Side-chain swaps in a minibinder against a Proteocatella DUF3783 protein

The site on this DUF3783 domain-containing protein from Proteocatella posed a mixed chemical problem. Hydrophobic side chains lay beside accessible backbone groups, with arginines and glutamates around them, so a binder had to cover greasy surface while accommodating polar atoms that would otherwise face water.

Target sequence: MKKILLYGIDQQRISTISGIASGMSDELHVVKNQELSEKVIDILEKEAHPHFTEEPVRNLELCMFAGFDREGIFTFIEELRKTGIRRPVFATVTANNLEWNFEKVLVDVNQEHIEMQKMNSSETKND

Starting minibinder, 85 residues: MSEEERRRRERRRRILREAPEIIRQLRRYARRKGVSPRRFEEYLEEFREFVGALMERGMDNPEDAFEYLRDQREYFRLLMNREED

Computed backbone of the complex, before any changes:
């Protein structure tokens, strides 16, 4: 089953992402603040709720693919680009992170995103 | 040569400058994640084919070309992350 987990994404981008997911017959779940301490696997087992419901308590964002093959990931990213909205921070559910608390994934992926941007700036000047 | 051709040539040069930067980012990422050098070169070949196709398509908007390249960076990053599991 293909599912997308969203956190920290504004209502307008959620609406756009929801349209793409619906067109691909994917489920979409907007992660609640109380779910940050839950394991990814437990969140994935819940009934999906594809609507913006509350302001995030963490100033971090995530768009996490569960159960997608490479073609599905490519197609989703392409469809999102066509809409012109700002790209969210992406991740995939893996065997390693499935047992993590969602907040740990959220922090880890956003940290990686920042580091990737710093390496790009640093390497153009220093390497 | 028209103004449009001049701008198109400039966009192509910028793309060719940025693609090597993305390759360096992906290579460092692959090393950190333990992706084998052979597996990474397969991903890199796919990325280079994408860049070639992008150059042939003749993008009108340079921001679109950059966003395409960054989308592909994220796509390959996600593929490499999935394979480590």
């Amino acid at each position: 089953m293909k599912k997308i987990l969203l956190y920290g994404i504004d209502q307008q981008r959620i609406s756009t992402i929801s349209g793409i997911a619906s067109g691909m017959s994917d489920e979409l779940h907007v992660v609640k603040n109380q779910e940050l301490s839950e394991k990814v696997i437990d969140i994935l087992e819940k009934e999906a709720h594809p609507h913006f419901t509350e302001e995030p308590v963490r100033n971090l964002e995530l768009c996490m693919f569960a159960g997608f093959d490479r073609e599905g990931i490519f197609t989703f990213i392409e469809e999102l680009r066509k809409t012109g909205i700002r790209r969210p921070v992406f991740a995939t559910v893996t065997a390693n992170n499935l047992e993590w608390n969602f907040e740990k994934v959220l922090v880890d992926v956003n940290q990686e995103h920042i580091e990737m941007q710093k390496m790009n700036s640093s390497e153009t000047k220093n390497d | 040569m028209s103004e449009e051709e001049r701008r198109r040539r400039e966009r192509r040069r910028r793309i060719l400058r940025e693609a090597p930067e993305i390759i360096r980012q992906l290579r460092r990422y692959a090393r950190r994640k333990g992706v084998s050098p052979r597996r990474f070169e397969e991903y890199l070949e796919e990325f280079r084919e994408f860049v070639g196709a992008l150059m042939e398509r003749g993008m009108d908007n340079p921001e679109d070309a950059f966003e395409y390249l960054r989308d592909q960076r994220e796509y390959f990053r996600l593929l490499m992350n999935r394979e480590e599991d």

All structures and binding effects described here were computed, not measured. Each variant carried one swap on the running best, which at first was the starting design.

With E46D, in the binder's second helix, predicted association with the target deteriorated. E46 had formed a salt bridge with target R70, whereas D46 held no steady contact. Aspartate has the same charge but is one methylene shorter, so the likely problem was reach. A few contacts elsewhere also went, and E46 was kept.

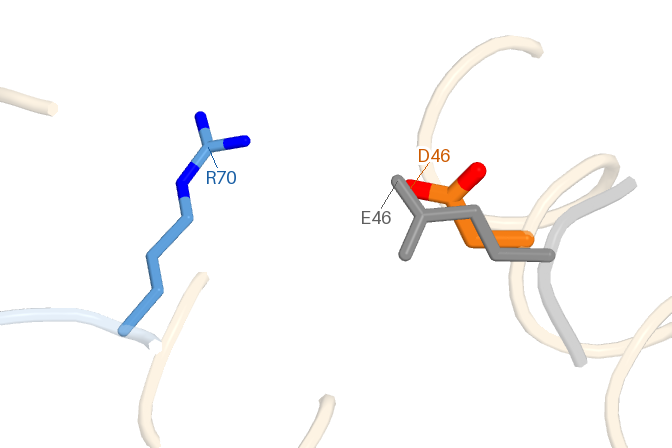
E46D beside target R70, with the old side chain gray, the new one orange and target residues blue. Only one of the repeated predictions is pictured each time, with dashes for its possible hydrogen bonds; only those that persist from model to model count as bonds in the text.

When Y68F was introduced in the third helix, the computed verdict was little change. Y68 had hydrogen-bonded to target R81 and rested against it, while phenylalanine, lacking the hydroxyl, only grazed it. Binder D71 gained a salt bridge to the same arginine, which may have compensated. The swap was not adopted.

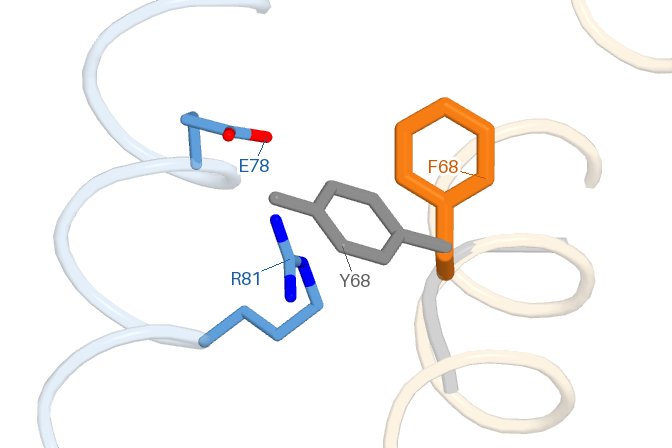
Y68F with target E78 and R81.

R77H, also in the third helix, pushed predicted binding sharply downward. R77 had made a hydrogen bond to the backbone of target F90, a salt bridge to target E112 and a packing contact with target M116. The variant could not be placed reliably on the target. Histidine, shorter and mostly neutral, probably could not span those partners, and R77 stayed.

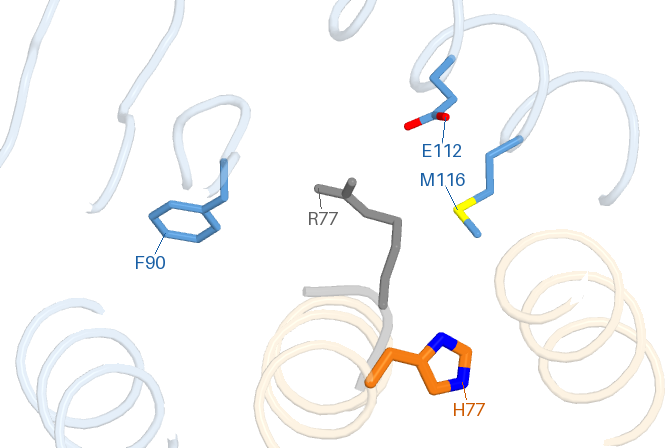
R77H overlaid on the earlier design's pose, with target F90, E112 and M116.

The effect of D71R on modelled engagement was a large reduction relative to the running best. From the third helix, D71 had lain against target I77 and R81 and paired with target R87. No dependable pose emerged for the variant, plausibly because a longer, positive side chain now faced two target arginines. D71 was retained.

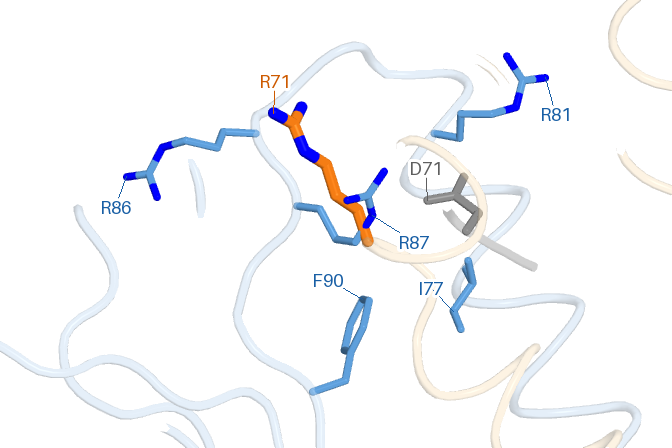
D71R overlaid on the earlier design's pose, with target I77, R81, R86, R87 and F90.

With D85Q, at the binder's C-terminal tip, predicted association seemed to hold. D85 had touched target T94 and A95 and hydrogen-bonded to the backbone of the latter, while glutamine found no lasting partner. Those terminal contacts therefore appeared to contribute little. The starting design remained the running best.

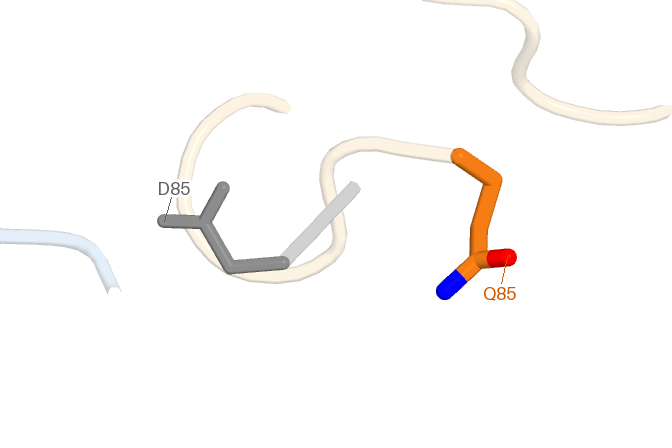
D85Q with the old binder overlaid on the new pose and no target residue near enough to draw.

For N81D, near the end of the third helix, the computed verdict was improvement. Both asparagine and aspartate only brushed target T92 and T94, so local contacts did not explain the gain. Elsewhere, salt bridges appeared from binder R32 to target E112 and from binder D71 to target R81, while the first helix lost two contacts near the target's C-terminus. The added negative charge may have shifted how the binder sat. This variant became the running best.

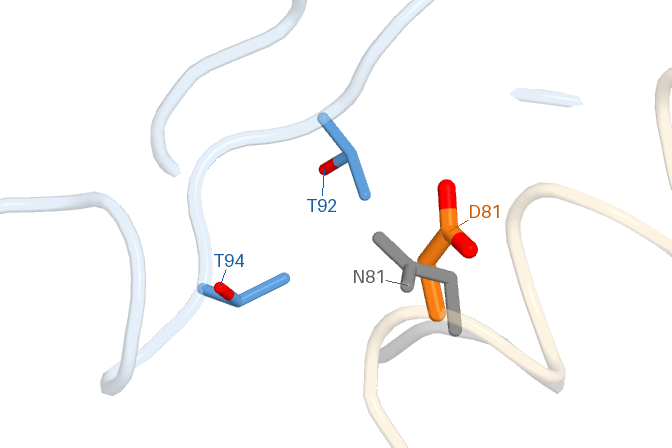
N81D with target T92 and T94.

L79Y drove predicted binding steeply down. L79, in the third helix, had packed against target R70, and the tyrosine variant had no trustworthy bound arrangement. The space beside that arginine may have suited a compact aliphatic group but not a long, rigid ring. Leucine was kept.

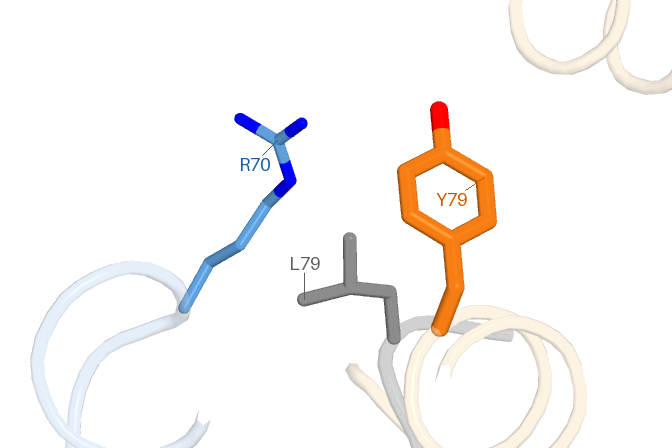
L79Y with target R70.

Modelled engagement after E21R was comparable to the running best. This first-helix glutamate had only skimmed target M119, and arginine made similarly faint contact with target N120 and E123. Tolerance of a full charge reversal suggested a peripheral position. The swap was not carried forward.

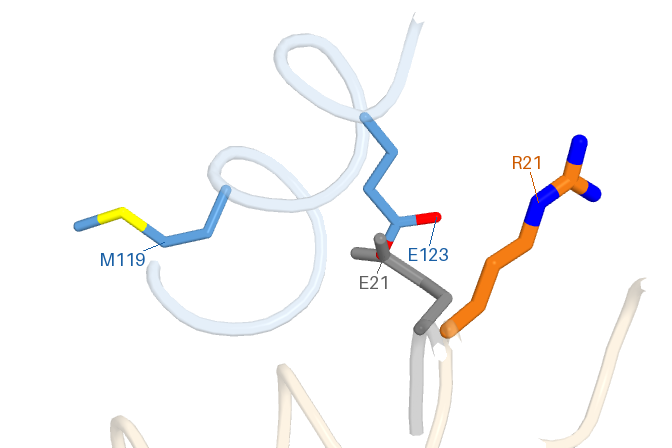
E21R with target M119 and E123.

With F50S, in the second helix, association was predicted to stay about level. The phenylalanine had leaned on target F74, whereas serine made no consistent contact, and binder D64 picked up a salt bridge to target R81. Either the aromatic contact was worth little or the new pairing offset its loss. F50 stayed.

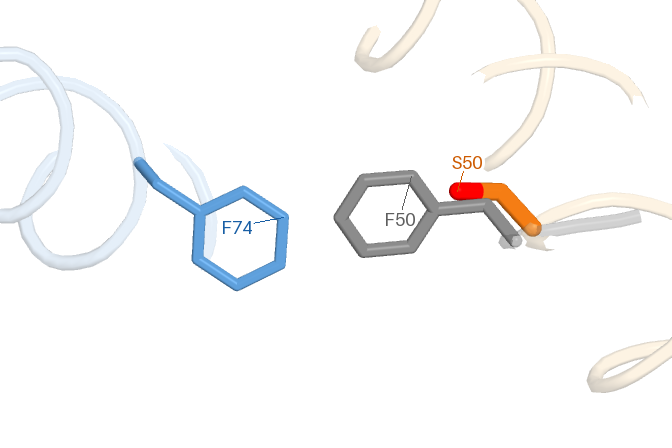
F50S with target F74.

When E74Y was introduced, the computed verdict was severe impairment. E74 had sat in the third helix against target F90. Although an aromatic partner for that ring might seem attractive, the variant yielded no credible pose, which suggested too little room for tyrosine. It was set aside.

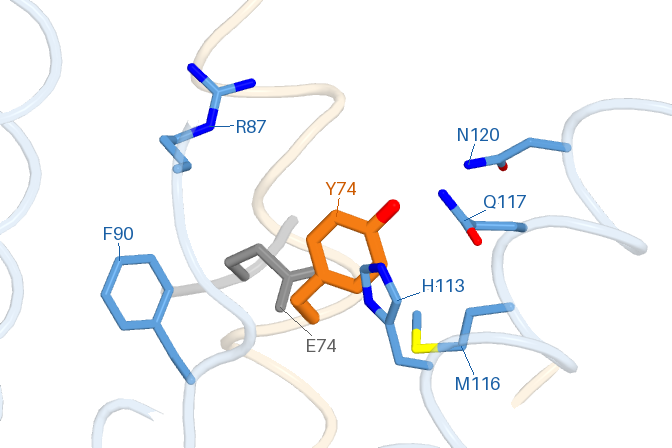
E74Y with target R87, F90, H113, M116, Q117 and N120.

E74Q moved predicted binding upward. Glutamine kept the packing against target F90, added packing against target H113, and hydrogen-bonded to the backbone of target P88 and F90. It is nearly the size of glutamate, but its amide can donate hydrogen bonds to backbone carbonyls, which a carboxylate cannot, and this probably underlay the gain. Other contacts shifted too: binder Y68 gained a hydrogen bond and packing with target E78, binder D71 left target R81 to lie against R87, and binder F50 came off target F74. E74Q joined N81D in the running best.

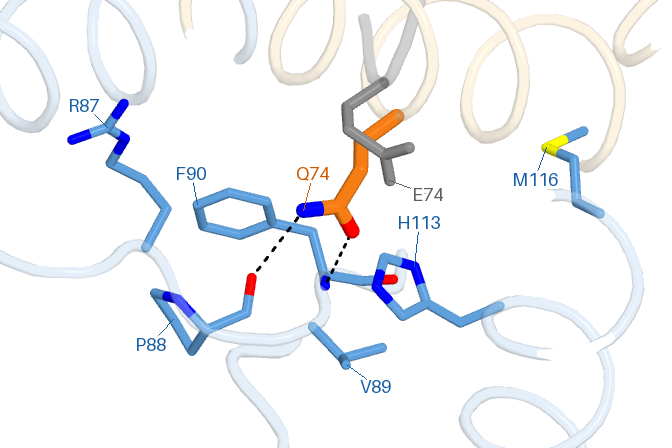
E74Q with target R87, P88, V89, F90, H113 and M116.

The effect of Y68F on this new background was a large drop in modelled engagement. Phenylalanine still packed against target E78 and R81 and also reached target F74, as did binder F50, but the hydrogen bond to target E78 was gone. The same swap had been neutral when the hydroxyl's partner was target R81. The hydroxyl apparently mattered more once it served a carboxylate, so the earlier tolerance did not transfer. Y68 was retained.

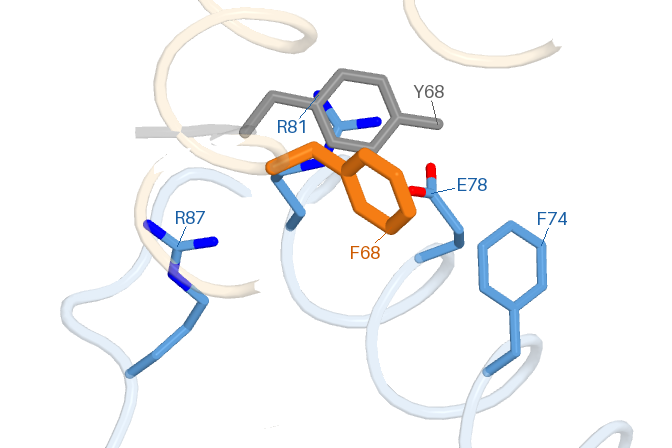
Y68F with target F74, E78, R81 and R87.

With E21N, predicted association was essentially unchanged. Old and new side chains alike made only glancing contact with target N120. Nearby, binder Q25 gained hydrogen bonds to target N120 and the backbone of target M116, without evident benefit. This first-helix position again looked permissive, and E21 stayed.

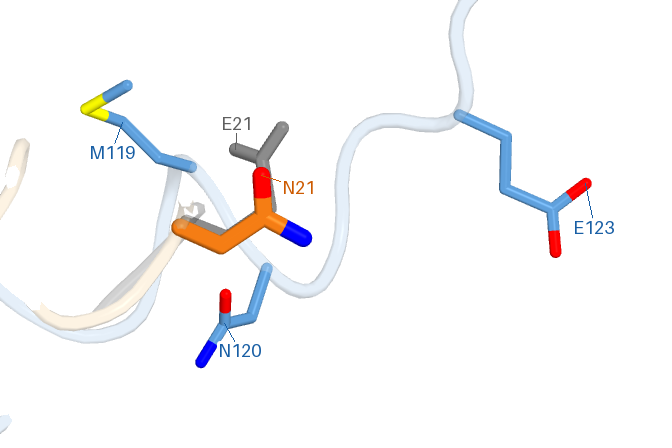
E21N with target M119, N120 and E123.

For R32K, further along the first helix, the computed verdict was no appreciable change. Lysine preserved the salt bridge to target E112, and binder Q25 gained a hydrogen bond to target N120. Either positive side chain seemed adequate here, and the running best kept R32.

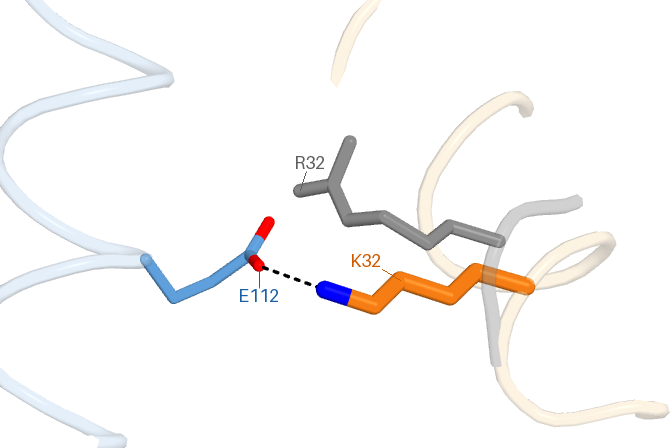
R32K with target E112.

Y75N sent predicted binding far lower. From the third helix, Y75 had covered target I73 and F74 and hydrogen-bonded to both the side chain and backbone of target R70. The variant could not be positioned with confidence. Asparagine can form hydrogen bonds, but it presumably lacked the reach and broad nonpolar face needed here. Y75 was kept.

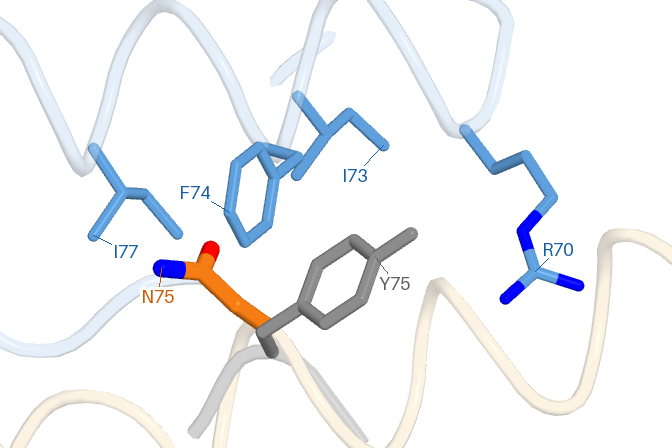
Y75N overlaid on the earlier design's pose, with target R70, I73, F74 and I77.

E67Y left modelled engagement close to that of the running best. E67, early in the third helix, had formed a salt bridge with target R87, which tyrosine scarcely reached. Links from binder K33 to target E112 and from binder E84 to target N96 also disappeared. The bridge to R87 may have been dispensable because binder D71 still paired with that arginine. The swap was not adopted.

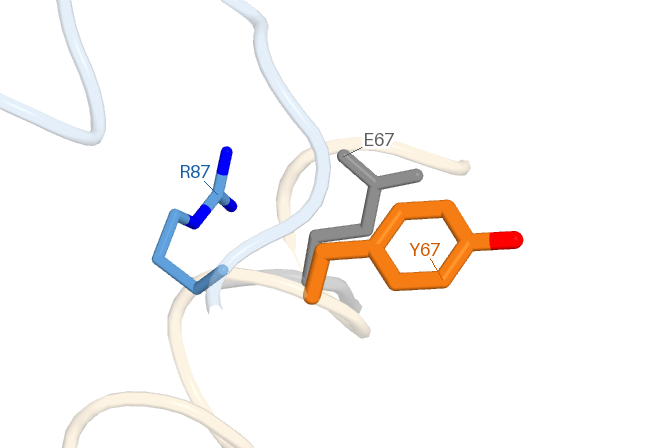
E67Y with target R87.

The best design overall carried N81D and E74Q. It was predicted to bind far better than the start, and its interface was modelled with confidence.

Final sequence: MSEEERRRRERRRRILREAPEIIRQLRRYARRKGVSPRRFEEYLEEFREFVGALMERGMDNPEDAFEYLRDQRQYFRLLMDREED

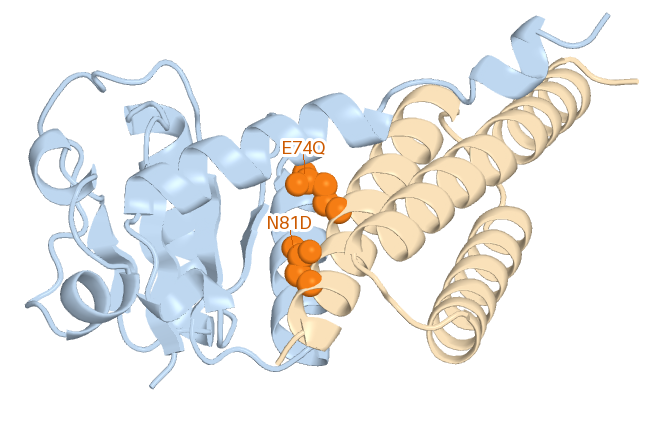
The final complex, with the target pale blue, the binder pale orange and the side chains changed by E74Q and N81D as orange spheres.

The predictions favored an interface carried by the binder's third helix. At position 74 they preferred glutamine, able to hydrogen-bond to the backbone of target P88 and F90, over an acid or a bulky ring. Around it they favored a long cation at 77 reaching the target F90 backbone, an acid at 71 facing target R87, tyrosine at 75 across target R70, I73 and F74, and leucine at 79 against target R70. With Q74 present, they also favored the hydroxyl of Y68 toward target E78. Aspartate was preferred at binder position 81 for unclear reasons, and glutamate at 46 apparently for its reach to target R70.

Binder positions 21, 32, 50, 67 and 85 tolerated the individual swaps tried and looked like the freest places to vary. The predictions disfavored shortening the side chains at 46, 75 or 77, putting tyrosine at 74 or 79, and directing a positive side chain from 71 toward the target's arginines.